The target was the head-closure protein.

Target sequence: MSKTRQEFEELTELFNEFDIGQDPGENFTFSNPGGDWSPSNPNPTQETKQGRALVRYFSSREVQGAVQTGDASLLVRNDEYEGFTFSQNTTAVDDLGQYWSVIGVDRPPKYIVTMLHVRPL

Starting minibinder: MKIKFTKKDVLFNIIAYAAKNDTIDHAYDVAKEVIEEYTGDGKGNVEAESEEELNKLIKEAFKRR

The two are predicted to dock like this:
Amino acid sequence: MSKTRQEFEELTELFNEFDIGQDPGENFTFSNPGGDWSPSNPNPTQETKQGRALVRYFSSREVQGAVQTGDASLLVRNDEYEGFTFSQNTTAVDDLGQYWSVIGVDRPPKYIVTMLHVRPL
Amino acid sequence: MKIKFTKKDVLFNIIAYAAKNDTIDHAYDVAKEVIEEYTGDGKGNVEAESEEELNKLIKEAFKRR
């Protein structure tokens, strides 16, 4: 078994043990723009991906500079979102109906998770 | 007074540390240690003097592995 597969199995055990995805607000639909119109893309549509995220709201001490009240950080497993690229053009809706804009993407060197700075719309 | 951190806030910080430091293979054991040790029963909030103190406890738990 590869090291990366073992790492994702560890994340699976953690997510199961701590019930990630079971509380309201932990299930998301992310959307990217479909691209520009062209003869080969005559009907651009949004690209979407559904999945879970571990949600951490910023503390009041963290609300300074680029962080605003209501902002959160989302931690997602990269194996759950294969084929989907997060960017500053990505938006989301959670399972409470809250809309979010992705304003920052942080990928730690091991690339097993992605952390997203999100802001309410 | 101490600051209360939810279990999922603590878990977020543990996974973030592990991903940045290539130690995810210990993250489950660290999560059990830090969350159970600092809640007493594994069900309450984790308390620490500050977020910096919490992150130090996380780092130290990984070092014991």
């Amino acid at each position: 078994m590869s090291k990366t597969r073992q790492e994702f199995e560890e994340l699976t055990e953690l997510f199961n043990e701590f019930d990630i995805g079971q509380d309201p607000g932990e299930n998301f639909t992310f959307s990217n723009p479909g691209g520009d119109w062209s003869p080969s893309n005559p009907n651009p549509t949004q690209e979407t991906k559904q999945g879970r995220a571990l949600v951490r709201y910023f503390s009041s001490r963290e609300v300074q500079g680029a962080v605003q009240t209501g902002d959160a950080s989302l931690l997602v497993r990269n194996d759950e979102y294969e084929g989907f690229t997060f960017s500053q053009n990505t938006t989301a809706v959670d399972d409470l109906g809250q809309y979010w804009s992705v304003i920052g993407v942080d990928r730690p060197p091991k690339y097993i998770v992605t952390m997203l700075h999100v802001r309410p719309l | 007074m101490k600051i209360k951190f939810t279990k999922k806030d603590v878990l977020f910080n543990i996974i973030a540390y592990a991903a940045k430091n290539d130690t995810i293979d210990h993250a489950y054991d660290v999560a059990k240690e830090v969350i159970e040790e600092y809640t007493g029963d594994g069900k309450g909030n984790v308390e620490a003097e500050s977020e910096e103190e919490l992150n130090k406890l996380i780092k130290e738990a990984f070092k014991r592995r």

Nothing was measured experimentally; all structures and binding effects were predicted by computation.

Trial 1 applied K8R+K20Y to the starting binder's first helix. K8 had formed salt bridges with target D23 and E26, and K20 had rested on target P108. The variant outperformed the start in silico and became the current lead. R8 kept the bridges and added a hydrogen bond to the target's F18 backbone, while Y20 hydrogen-bonded to target D106 and lay against P108, P109 and M115. Either edit could explain the gain.

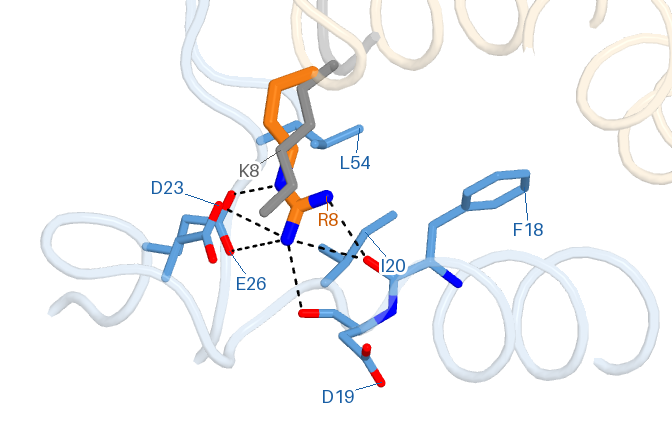
K8R beside target F18, D19, D23 and E26, with the old side chain gray, the new one orange and target residues blue. Dashes in these pictures mark polar contacts in a single prediction; the text follows the consensus of the predictions, so the two can differ.

Trial 2, F12D+Y20F, changed the rings that touched target L54, L75 and M115 (F12) and D106 and P108 (Y20). It ranked far lower, and no reliable complex was predicted. Placing a carboxylate against nonpolar residues was probably costly, though F20 also lacked the hydroxyl for target D106.

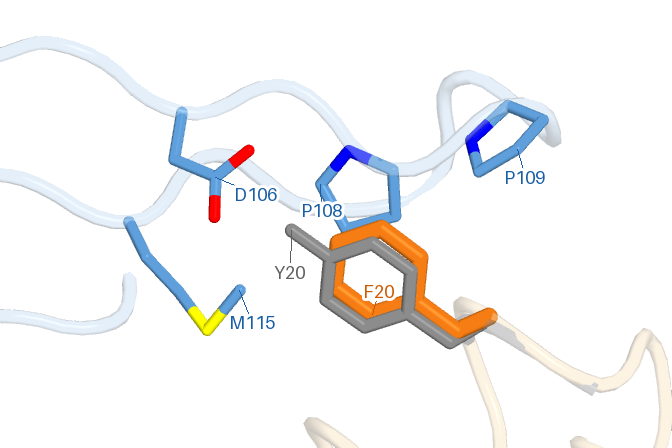
Y20F overlaid on the earlier pose, near target D106, P108 and M115.

Trial 3 tested F12V+A27Y. F12 had spanned target L54, R56, S73, L74, L75 and M115, while A27, in the second helix, only grazed target E10 and L14. The pair was predicted to impair binding severely. V12 no longer reached target S73, L74 or M115, and Y27 pressed against target E10, L11 and L14. An underfilled patch, crowding at position 27 or both may have been responsible.

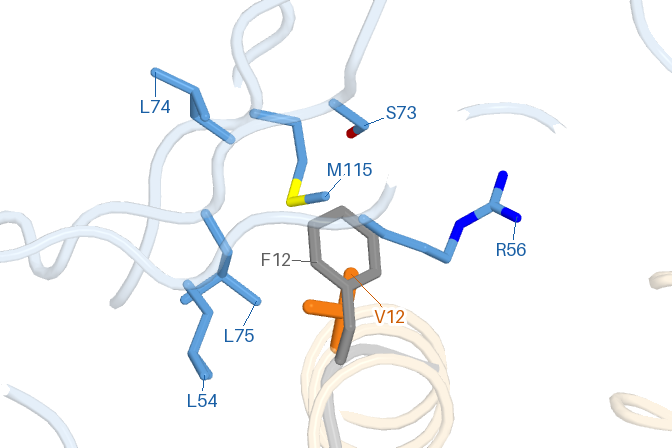
F12V with target L54, R56, S73, L75 and M115.

In trial 4, Y20A+A27E replaced the tyrosine bonded to target D106 and the alanine near target E10. The variant greatly underperformed in silico. A20 scarcely reached the target's prolines, and E27 sat close to target E10, suggesting lost packing compounded by charge repulsion.

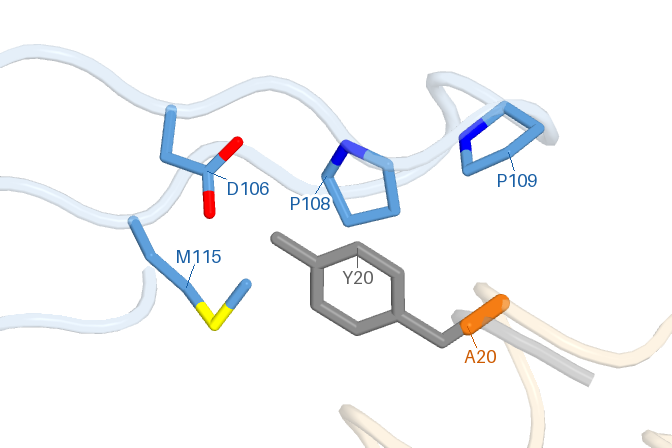
Y20A with target D106, P108, P109 and M115.

Trial 5, K32I+S50V, altered a second-helix lysine paired with target E17 and a loop serine with no lasting target contact. It ranked far below the current lead and gave no dependable binding arrangement. Isoleucine cannot form that salt bridge, although the loop edit may also have mattered.

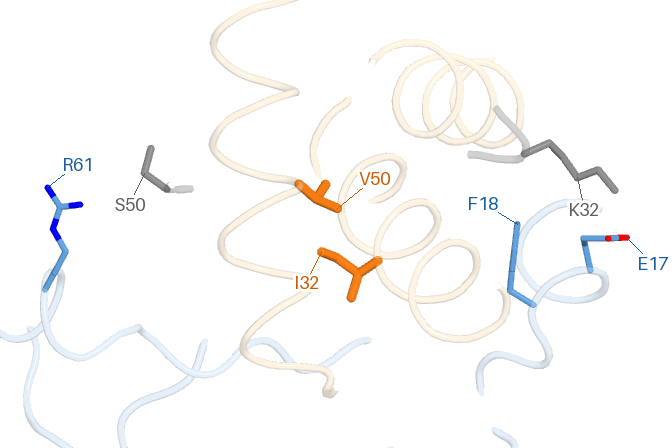
K32I+S50V overlaid on the earlier pose, with target E17, F18 and R61.

Trial 6 introduced Y20W+A31K, where Y20 had lain over target P108 and P109 and A31 against target F18. Predicted binding was greatly impaired, leaving the binder's placement uncertain. A long, charged lysine plausibly fit poorly against that aromatic ring, and tryptophan may have been too bulky.

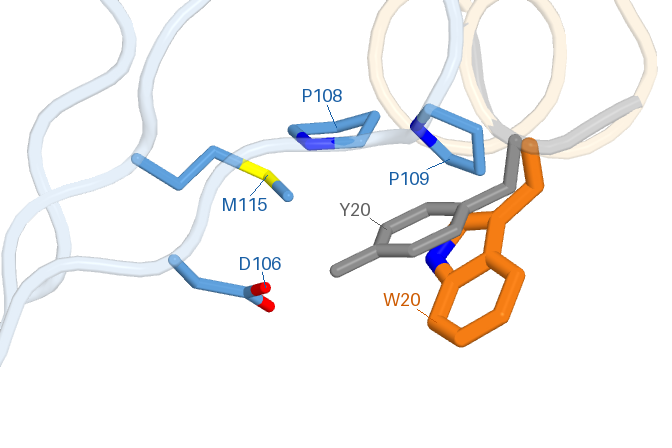
Y20W overlaid on the earlier pose, near target D106, P108 and P109.

Trial 7 made M1S+F12Y. The terminal M1 had no persistent contact, while F12 sat among target L54, S73, L75 and M115. This variant ranked higher and became the current lead. Y12 retained most of the ring's packing and hydrogen-bonded to target S73, whereas S1 stayed off the interface. The added hydroxyl offered a plausible explanation, but neither edit was tested alone.

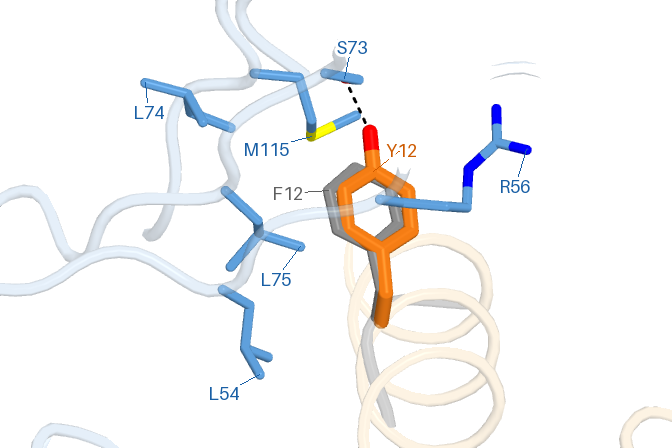
F12Y with target L54, R56, S73, L75 and M115.

In trial 8, D9E+D22A changed an aspartate skimming target V55 and R56 and a loop aspartate paired with target K110. The design underperformed in silico. E9 found no stable partner and A22 hardly met target K110, so the missing salt bridge was a likely cost.

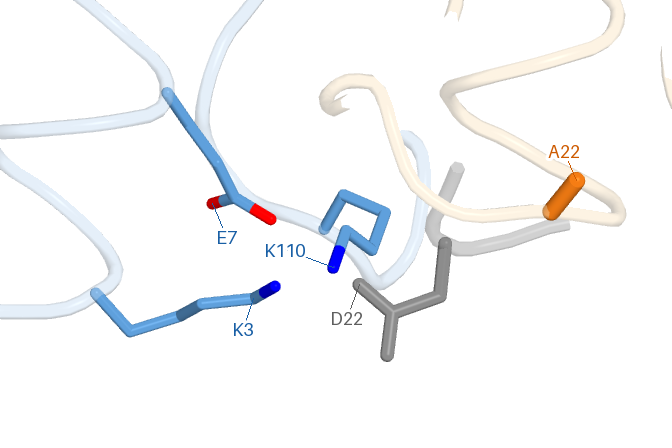
D22A with target K3, E7 and K110.

Trial 9 tested Y28R+K32R. Y28 had lain along target E10, E13, L14 and E17, and K32 had touched target E17 and F18. The ranking was essentially unchanged, and the current lead stayed. R28 formed salt bridges with target E13 and E17, and R32 kept the E17 bridge. On this acidic helix, charge pairing apparently made up for the lost ring.

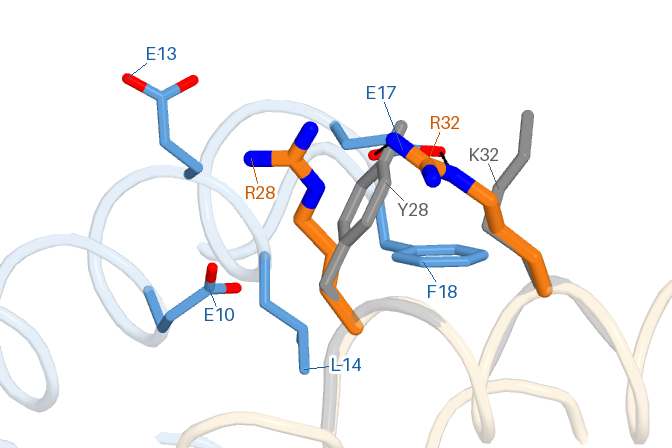
Y28R+K32R with target E13, L14, E17 and F18.

Trial 10, A16K+Y28R, replaced an alanine at the fringe of target L75 and M115 and the tyrosine over target L14. It ranked about level with the current lead and was not kept. K16 leaned on target M115, and R28 again paired with target E13 and E17, seemingly an even exchange.

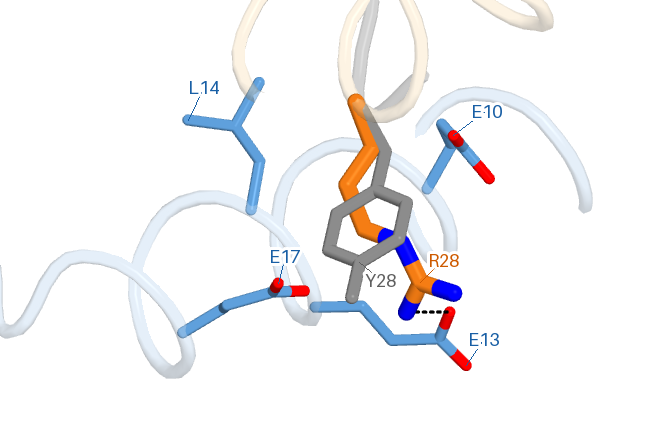
Y28R with target E10, E13, L14 and E17.

Trial 11 introduced N13F+G40P. N13 had only brushed target R56, and loop residue G40 had no regular target partner. Predicted binding stayed much the same, and neither edit was retained. F13 settled against target R56, but that added contact brought no evident benefit.

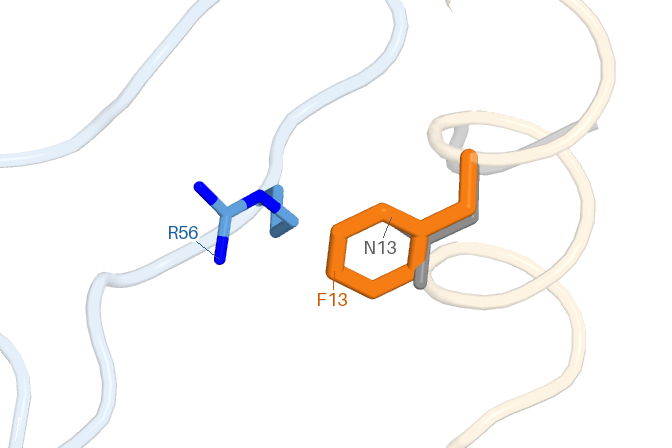
N13F with target R56.

Trial 12, K32M+I35K, changed residues that both touched target F18, with K32 also bridging to target E17. The variant ranked lower. Both replacements still met target F18, but the salt bridge was gone. That loss, or the new charge beside an aromatic ring, could account for the decline.

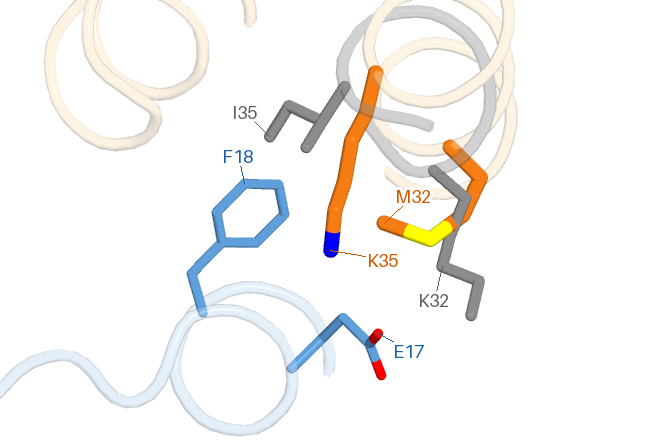
K32M+I35K with target E17 and F18.

In trial 13, D25H+A27F replaced second-helix residues in marginal contact with target E10. It underperformed in silico by a wide margin. H25 remained peripheral, while F27 reached target E7, L11 and I112. Binder I24 lost target L11 and binder Y28 lost its hydrogen bond to target E10, suggesting that the new ring displaced its neighbors.

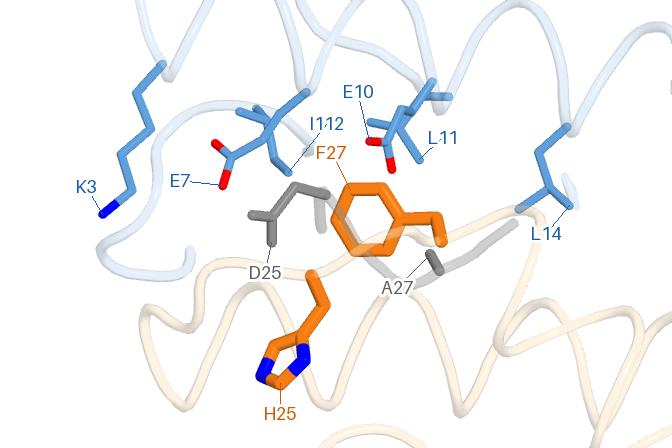
D25H+A27F with target E7, E10, L11, L14 and I112.

Trial 14 made R8K+Y20R, where R8 had paired with target D23 and E26 and Y20 had bonded to target D106. The result was a near tie in silico, so the current lead stood. K8 preserved the salt bridges, and R20 formed one with target D106 while covering less surface. Other side chains could apparently satisfy these acids.

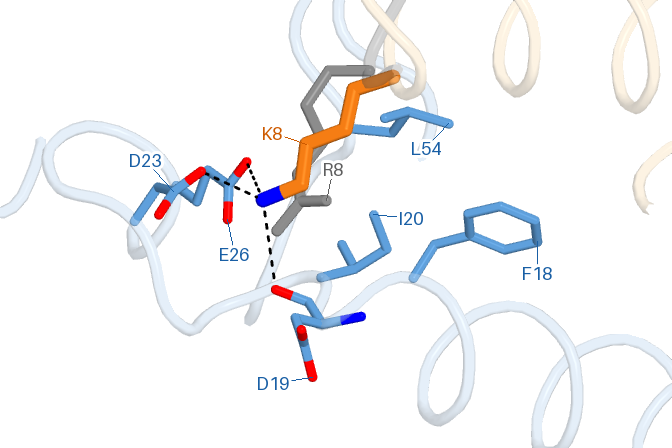
R8K with target F18, D19, D23 and E26.

Trial 15 tested Y12E+I15K. Y12 had covered target L54, L75 and M115, and I15 had nestled against target L11, L14 and L75. The design ranked far lower, with no credible docked structure. Both edits put charge against hydrophobic surface, where shedding water was probably too costly.

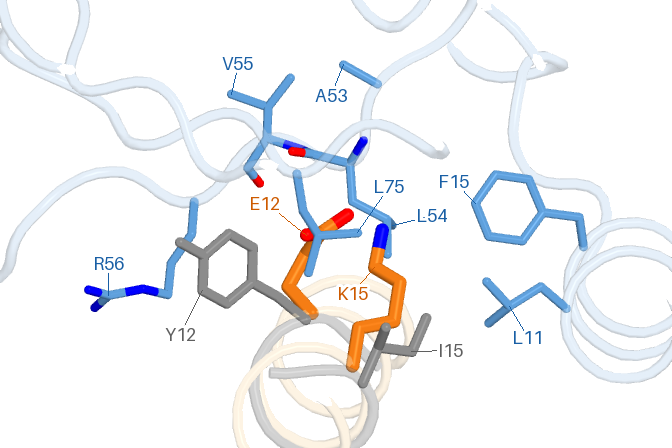
Y12E+I15K overlaid on the earlier pose, with target L11, L54, R56 and L75.

Trial 16, A19P+Y20W, altered adjacent residues resting on target P108. It was predicted to impair binding greatly, and the complex could not be modelled reliably. Proline may have distorted the first helix, and tryptophan may not have fit, as in trial 6.

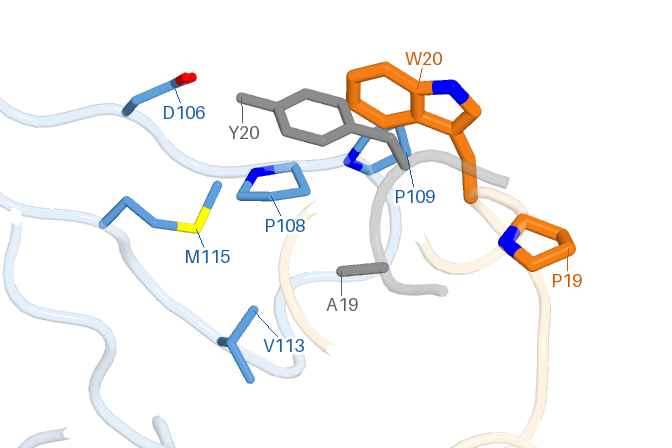
A19P+Y20W overlaid on the earlier pose, with target D106, P108, P109 and M115.

In trial 17, R8Q+I15M changed the arginine bridging target D23 and E26 and the isoleucine against target L11, L14 and L75. It ranked below the current lead. M15 kept those leucine contacts, while Q8 hydrogen-bonded to target E26 and the V55 backbone. The loss of salt bridges, including binder K32's with target E17, was a likely reason.

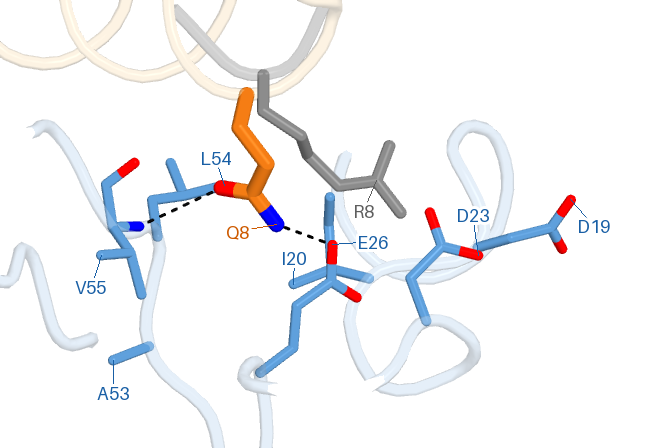
R8Q with target D23, E26, L54 and V55.

Trial 18 introduced T23V+Y28R. T23 had no sustained target contact, and Y28 lay along target E10, E13, L14 and E17. The variant underperformed heavily in silico. The binder shifted, R28 held only target L14 and E17, and binder R8 lost its bonds to the target backbone and its E26 bridge. Since Y28R had been tolerated earlier, T23 may have stabilized the start of the second helix.

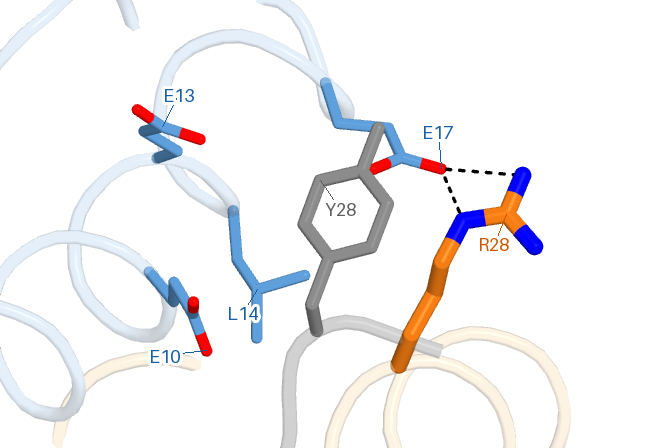
Y28R with target E10, E13, L14 and E17.

Trial 19, R8H+A27I, replaced the arginine paired with target D23 and E26 and the alanine grazing target E10 and L14. It ranked much lower. H8 hydrogen-bonded to target E26 but made no salt bridges, and I27 met target E10 and L14 as binder Y28 lost hold of E10. Lost charge and crowding probably both contributed.

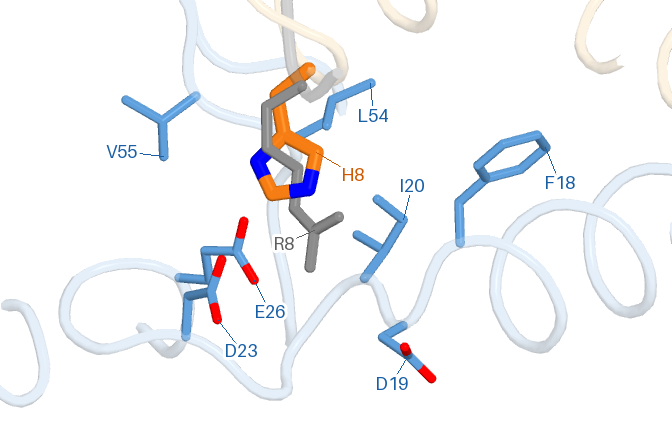
R8H with target I20, D23, E26 and L54.

The best design overall came from trial 7, carried M1S+K8R+F12Y+K20Y and outperformed the start in silico, with a confidently predicted interface.

Final sequence: SKIKFTKRDVLYNIIAYAAYNDTIDHAYDVAKEVIEEYTGDGKGNVEAESEEELNKLIKEAFKRR

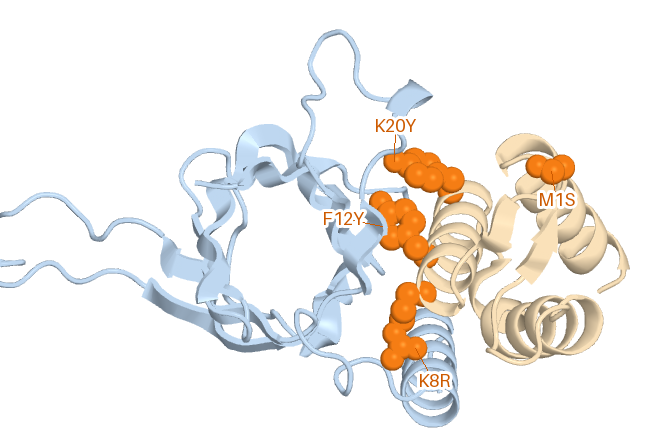
The final complex, with the target pale blue, the binder pale orange and side chains that differ from the start as orange spheres.

Because edits came in pairs, individual preferences remained inferences. The predictions favored a hydrophobic center: an aromatic ring at binder position 12, preferably tyrosine reaching target S73, a nonpolar residue at 15 against target L11, L14 and L75, and binder L11, A31 and I35 around target F18. Around it, they favored complementary polar groups: arginine or lysine at 8 for target D23 and E26, tyrosine or arginine at 20 for target D106, aspartate at 22 for target K110, tyrosine or arginine at 28 along the target's acidic helix, and a positive charge at 32 for target E17. They also favored keeping binder T23 and the small A27, and avoiding charge at positions 12, 15, 31 and 35, proline at 19 and tryptophan at 20.